# Reading a nanobody interface on a WGR domain

Our starting design is a 119-residue nanobody that sits across the strands and neighbouring loops of a WGR domain-containing protein from Phyllobacteriaceae. All structures and outcomes here come from a prediction model, and real binding may differ.

Target: MQDKSDPAVIVSDLCSRVTGGGVSVYIQIYRLEHETAWTLEVVDHEGASTVFDDKFETDQAALDAAMRVIEDEGIRTFVDDRSGTLH

Starting nanobody: QVQLQESGGGLVQAGGSLRLSCAASGIIISNDIVAWYRQTPGKQRERIAIILSGGSTYYVDSVKGRFTISRDDAKNTMYLQMNSLIPEDTAVYYCNLIRIRFGPNSEFWGRGTQVTVSS

Numbering is sequential along each chain, not an antibody scheme. In CDR1, N31 packs on target Y26 and hydrogen-bonds to the backbone of target D44 and H45. In CDR2, L52 and Y58 cover target V9, Y30 and L32, while framework R47 bonds to the backbone of target V9. In CDR3, I100 rests on target C15, S16 and Y26.

Every mutation is in the nanobody. Each candidate is built from, and compared with, the best design so far, which we call the template.

## G54A

G54 in CDR2 grazes target E41, V43 and G47. Should we worry about adding a methyl group with G54A?

Result: Yes, binding is predicted to worsen, and no reliable pose emerges. The spot may be too tight for a side chain, or the loop may need glycine's flexibility.

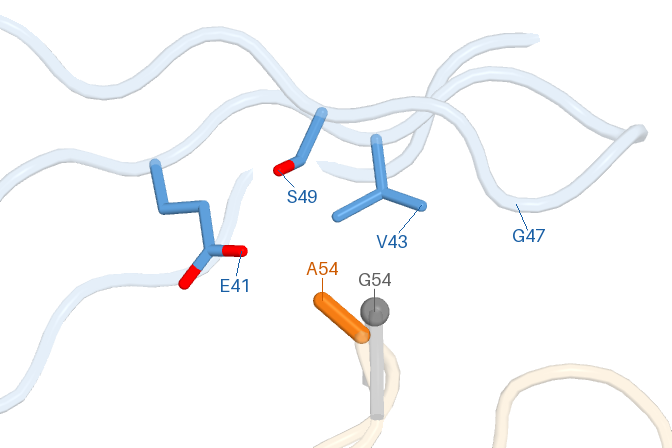
G54A near target E41, V43, G47 and S49, with the old side chain gray, the new one orange and target residues blue. The close-ups each come from a single predicted structure, whose polar contacts are dashed; the description keeps to bonds found in a majority of the models.

## R101Q

R101 in CDR3 brushes target C15, S16 and R17. Does the R101Q candidate bind less or more avidly than the template?

Result: More avidly, the model predicts, and it becomes the template. Q101 still brushes target S16 and R17, while N31 loses its bond to target D44. Removing a positive charge beside target R17 probably eases repulsion.

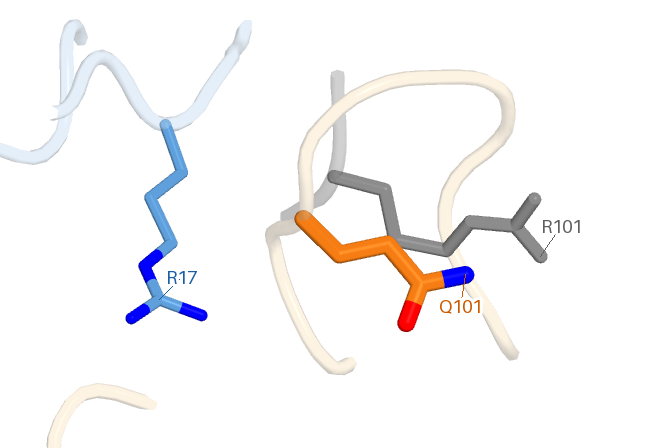
R101Q beside target R17.

## F102I/N105A

In CDR3, F102 skims target R17, and N105 hydrogen-bonds to the backbone of target C15. After F102I/N105A, is binding tighter or looser?

Result: Apparently neither; predicted binding is about the same, and the template stays. A105 loses the hydrogen bond, but I102 packs on target R17 and nanobody I33 on target Q28. These changes may offset each other.

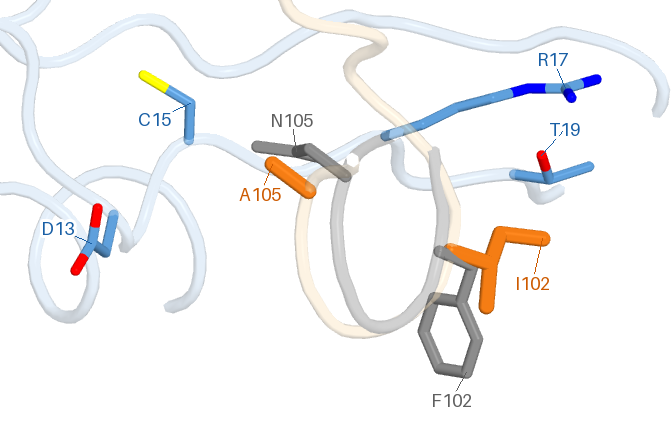
F102I/N105A with target D13, C15, R17 and T19.

## L52R/Y59R/F102I

L52 packs on target Y30, while Y59, also in CDR2, grazes target A8 and F102 grazes target R17. Is binding gained or reduced with L52R/Y59R/F102I?

Result: Sharply reduced in the prediction, with no dependable pose. F102I was tolerated in the previous candidate, so suspicion falls on the new arginines.

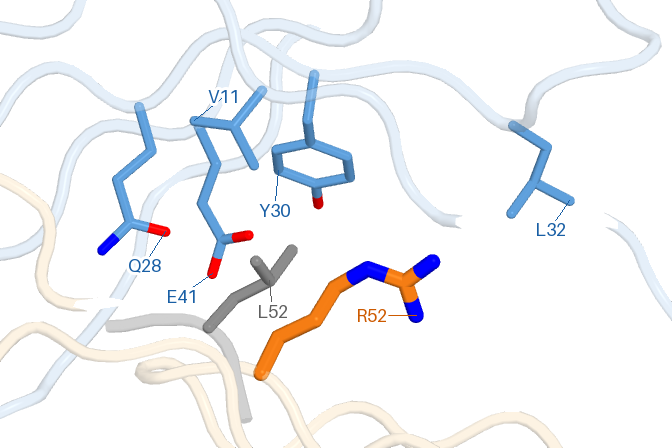
L52R among target V11, Q28, Y30, L32 and E41.

## I100L/Q101P/S106L

In CDR3, I100 packs on target C15, S16 and Y26, Q101 brushes target S16 and R17, and S106 makes no lasting contact. Suppose a colleague expects I100L/Q101P/S106L to bind more poorly. Do you agree?

Result: The model does, by a wide margin, and cannot place the nanobody confidently. Proline may distort the loop, but no mutation is isolated.

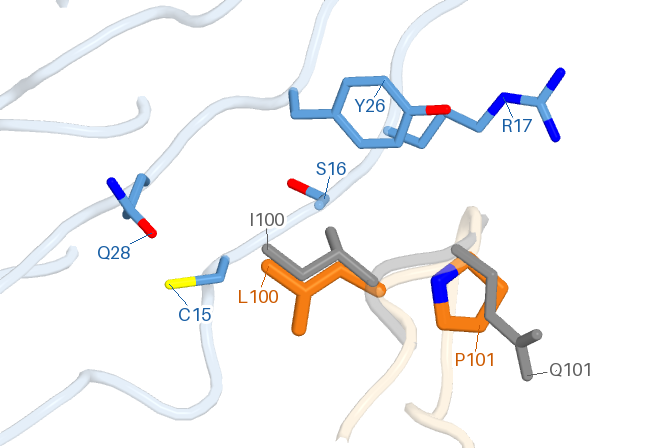
I100L/Q101P laid onto the earlier design's pose, near target C15, S16, R17 and Y26.

## Y58F/I100Y/Q101W

Y58 packs on target V9 and L32, while I100 and Q101 lie along the target's C15–R17 stretch. Say we engineer Y58F/I100Y/Q101W: gain, loss or no real change?

Result: A large predicted loss, without a settled pose. Adjacent aromatic rings could crowd CDR3, though we cannot apportion blame.

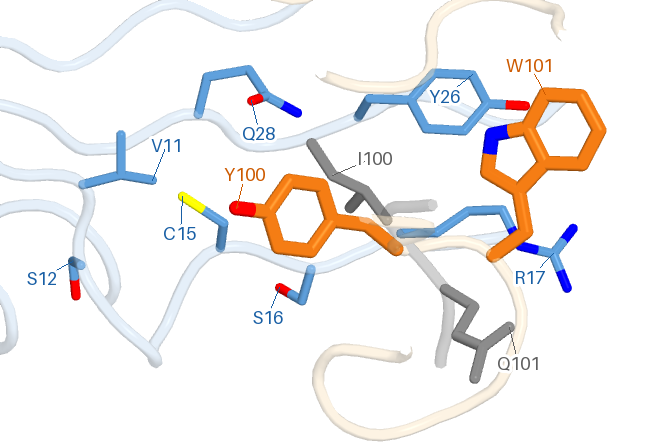
I100Y/Q101W near target C15, S16, R17, Y26 and Q28.

## I100L/N105I

I100 packs against target C15, and N105 bonds to that residue's backbone. Is I100L/N105I cause for concern?

Result: Yes, predicted binding is far worse, and the pose is uncertain. Isoleucine at 105 cannot make that side-chain bond, but neither could the tolerated alanine, so its branched shape is a likelier suspect.

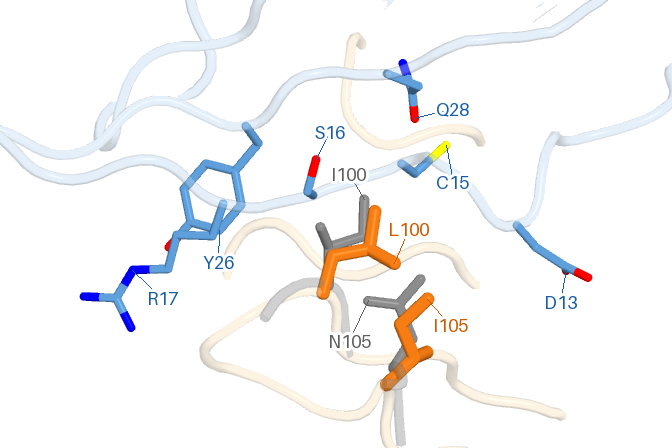
I100L/N105I laid onto the earlier design's pose, near target D13, C15, S16 and Y26.

## L52K

L52 lies against the ring of target Y30. Does the L52K candidate hold the target less or more avidly?

Result: Much less avidly, as modelled, with no convincing pose. Together with the L52R candidate, this suggests that a positive charge is a poor substitute for leucine's nonpolar packing.

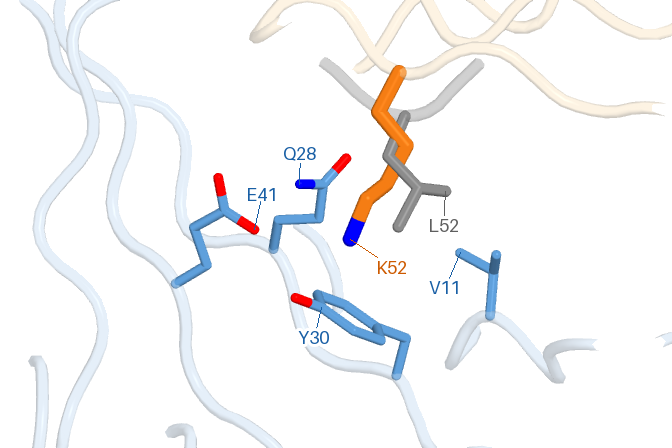
L52K laid onto the earlier design's pose, near target V11, Q28, Y30 and E41.

## N31T/L52V/G54L

N31 packs on target Y26 and bonds to the backbone of target H45. L52 meets target Y30, and G54 skims the surface around target V43. After N31T/L52V/G54L, does binding strengthen or weaken?

Result: It is predicted to weaken greatly, leaving no trustworthy pose. Even alanine did poorly at 54, so leucine there might be enough to explain it.

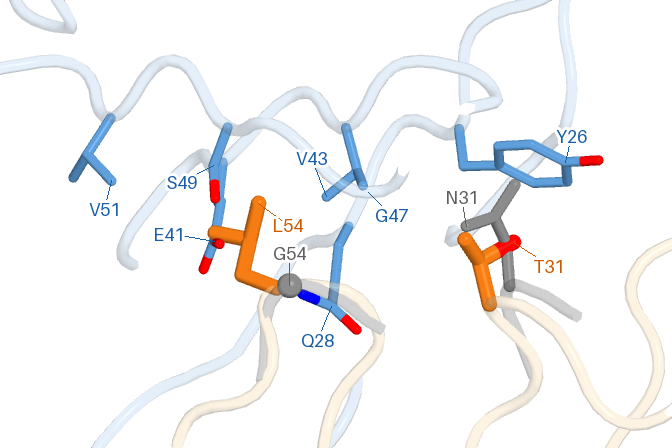
N31T/G54L laid onto the earlier design's pose, near target Y26, Q28, E41 and V43.

## I100L

I100 still packs on target C15, S16 and Y26. Is binding gained or reduced with I100L alone?

Result: Gained, by prediction, and this becomes the template. L100 keeps the same partners, N31 regains its bond to target D44, and nanobody V60 packs on target D6. Leucine, branching farther from the backbone, may fit better. The earlier losses involving I100L therefore probably stem from its companion mutations.

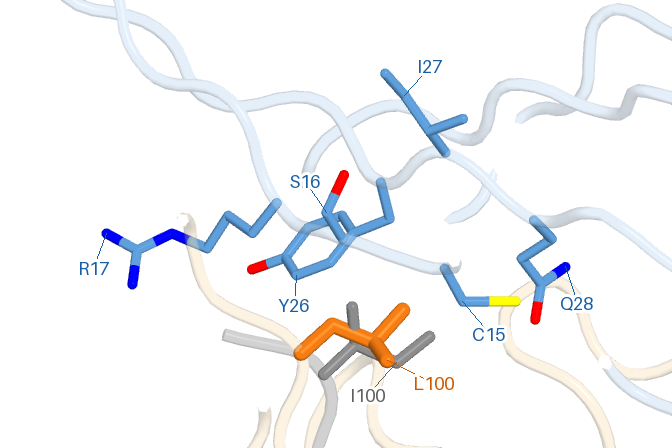
I100L among target C15, S16, R17, Y26, I27 and Q28.

## S53G/R99Y

S53 in CDR2 packs on target Q28 and bonds to it through its backbone. R99 in CDR3 has no consistent contact. Our colleague expects S53G/R99Y to bind more poorly. Is that so?

Result: No, it is predicted to bind more strongly, and we carry both mutations forward. G53 keeps the backbone bond, while Y99 packs on and hydrogen-bonds to target R17. Nanobody S30, N31 and I33 gain contacts with target Y26, V43 and C15, respectively. Tyrosine plausibly suits an arginine neighbour better than another positive charge does, though the two mutations share the credit.

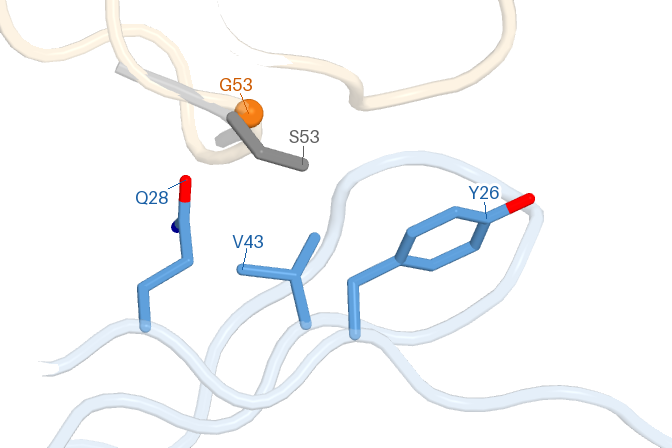
S53G near target Y26, Q28 and V43.

## S56N/Y58F/N105P

S56 in CDR2 makes no steady contact, Y58 packs on target V9, and N105 bonds to the backbone of target C15. Say we introduce S56N/Y58F/N105P: gain, loss or no real change?

Result: A predicted gain, giving a new template. N56 grazes target Y30 and E41, F58 packs on target V9 and L32, and P105 on target D13 and C15. Nanobody I33 loses its packing on target C15, and Q101 a backbone bond to target S16. Added nonpolar packing and a stiffer CDR3 may outweigh those losses.

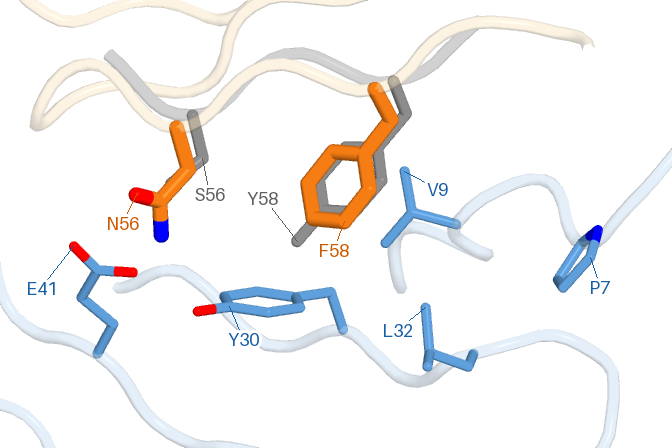
S56N/Y58F near target P7, V9, Y30, L32 and E41.

## L100E

L100 nestles against target C15, S16 and Y26. Should L100E worry us?

Result: Yes, predicted binding falls steeply. Yet E100 keeps those partners, packs on target R17, and hydrogen-bonds to target Q28 and the backbone of target S16 and I27. Burying a charge probably costs more than these bonds repay.

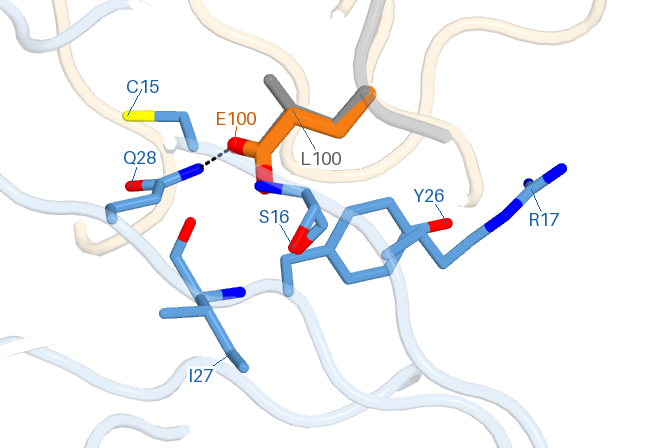
L100E among target C15, S16, R17, Y26, I27 and Q28.

## D32L

D32 in CDR1 only brushes target Y26. Would the D32L candidate bind less or more avidly?

Result: Far less avidly, the model says, and it finds no firm pose. So light a contact does not explain this; aspartate may help shape the loop.

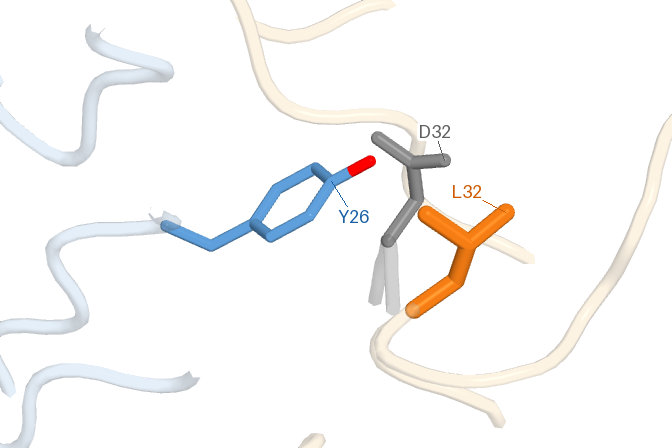
D32L beside target Y26.

## S30R/G53E/G54F

S30 in CDR1 hydrogen-bonds to target Y26, G53's backbone bonds to target Q28, and G54 skims target E41, V43 and G47. After S30R/G53E/G54F, is binding tighter or looser?

Result: Much looser, by prediction, with no credible pose. Each mutation adds bulk close to the target, so crowding is plausible.

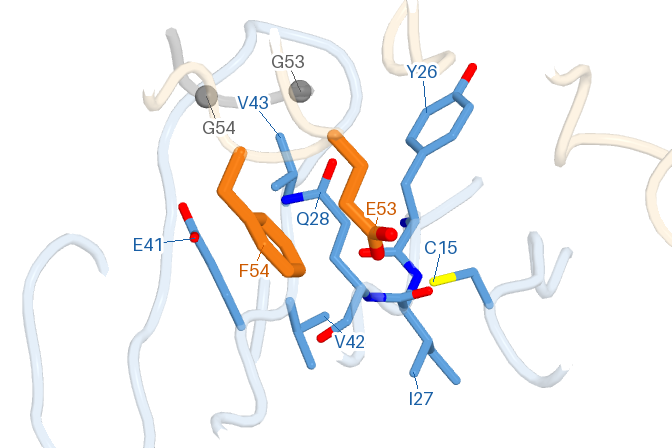
G53E/G54F laid onto the earlier design's pose, near target Y26, Q28, E41 and V43.

## N56D/P104K

N56 grazes target Y30 and E41, and P104 in CDR3 grazes target D13. Is binding gained or reduced with N56D/P104K?

Result: Greatly reduced, as computed. D56 puts a negative charge near target E41, K104 finds no steady partner, and L100 loses its packing on target S16. Repulsion and a looser loop may both contribute.

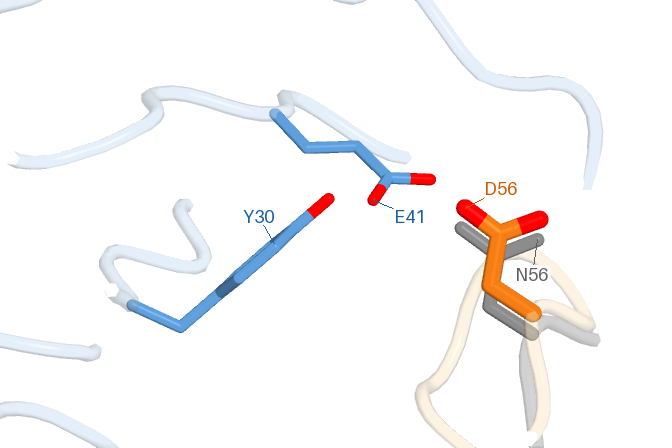
N56D near target Y30 and E41.

## G53M/Q101N/F102Y

G53's backbone bonds to target Q28, while Q101 and F102 make backbone-to-backbone hydrogen bonds with target R17. Our colleague expects G53M/Q101N/F102Y to bind more poorly. What do you think?

Result: The prediction backs our colleague, with a large drop. M53 keeps its backbone bond and packs on target Y26 and Q28, but both CDR3 bonds to target R17 vanish, as do S30's bonds to target Y26. The added packing may come at the price of shifting the loops.

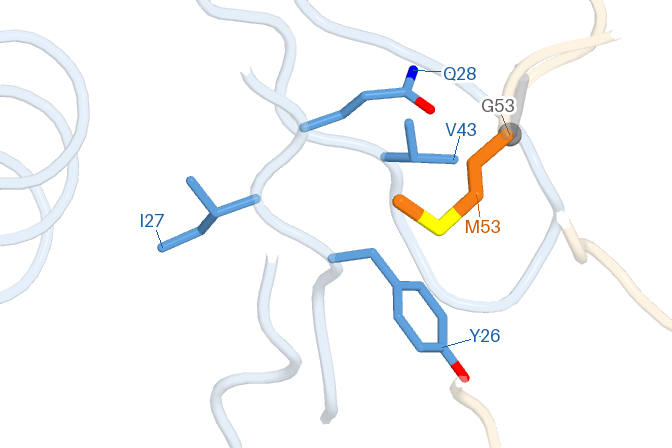
G53M near target Y26, I27, Q28 and V43.

## L100W

L100 occupies the patch formed by target C15, S16 and Y26. Say we put in L100W: gain, loss or no real change?

Result: A large predicted loss, with no reliable pose. Tryptophan is probably too big for a site that accommodates leucine and isoleucine.

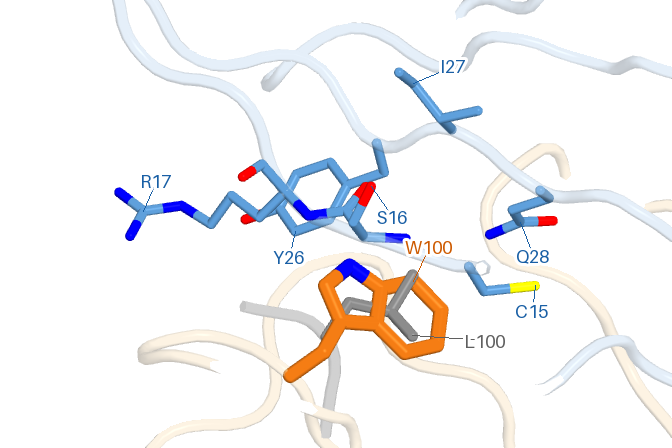
L100W among target C15, S16, R17, Y26, I27 and Q28.

## Y99G

Y99 hydrogen-bonds to target R17. Need we worry about Y99G?

Result: Yes, binding is predicted to be far worse. G99 makes no lasting contact, S30 loses a bond to target Y26, and N31 loses hold of target V43 and D44. Tyrosine thus seems to support CDR1 as well as engaging target R17.

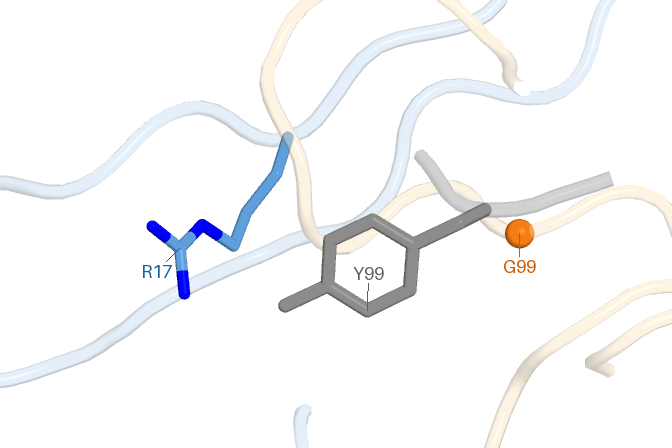
Y99G beside target R17.

## What this target wants

The best design carries S53G/S56N/Y58F/R99Y/I100L/Q101Q-free arginine replacement R101Q/N105P. It is predicted to bind far better than the start, although its modelled interface is only moderately confident.

Final nanobody: QVQLQESGGGLVQAGGSLRLSCAASGIIISNDIVAWYRQTPGKQRERIAIILGGGNTFYVDSVKGRFTISRDDAKNTMYLQMNSLIPEDTAVYYCNLIYLQFGPPSEFWGRGTQVTVSS

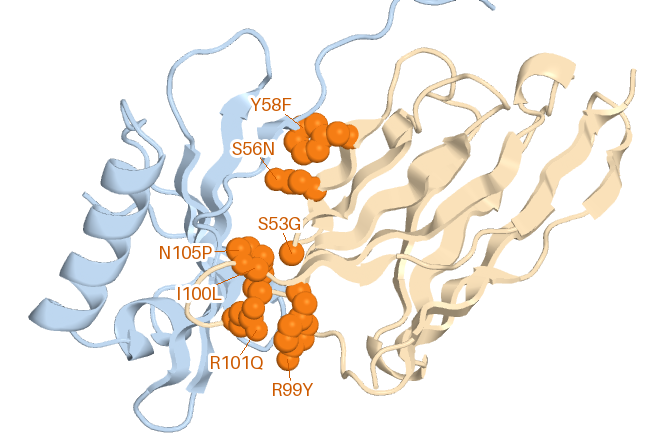
The final complex, with the target pale blue, the nanobody pale orange and side chains that differ from the start as orange spheres.

In CDR3, the predictions favor leucine at 100 against target C15, S16 and Y26. Beside target R17 they favor tyrosine at 99 and neutral glutamine at 101, with the backbone of 101 and 102 placed to hydrogen-bond. Proline at 105 packs on target D13 and C15.

In CDR2, they favor nonpolar L52 and F58 over target Y30, V9 and L32, glycines at 53 and 54, and a neutral residue at 56. In CDR1, they favor keeping D32, along with the small polar S30 and N31, which engage target Y26 and the V43–H45 stretch.

They disfavor charge or a large ring at 100, positive charge at 52, side chains at 54 and, less certainly, an acid near target E41. Extra contacts alone do not ensure better predicted binding; size and charge must also suit the site.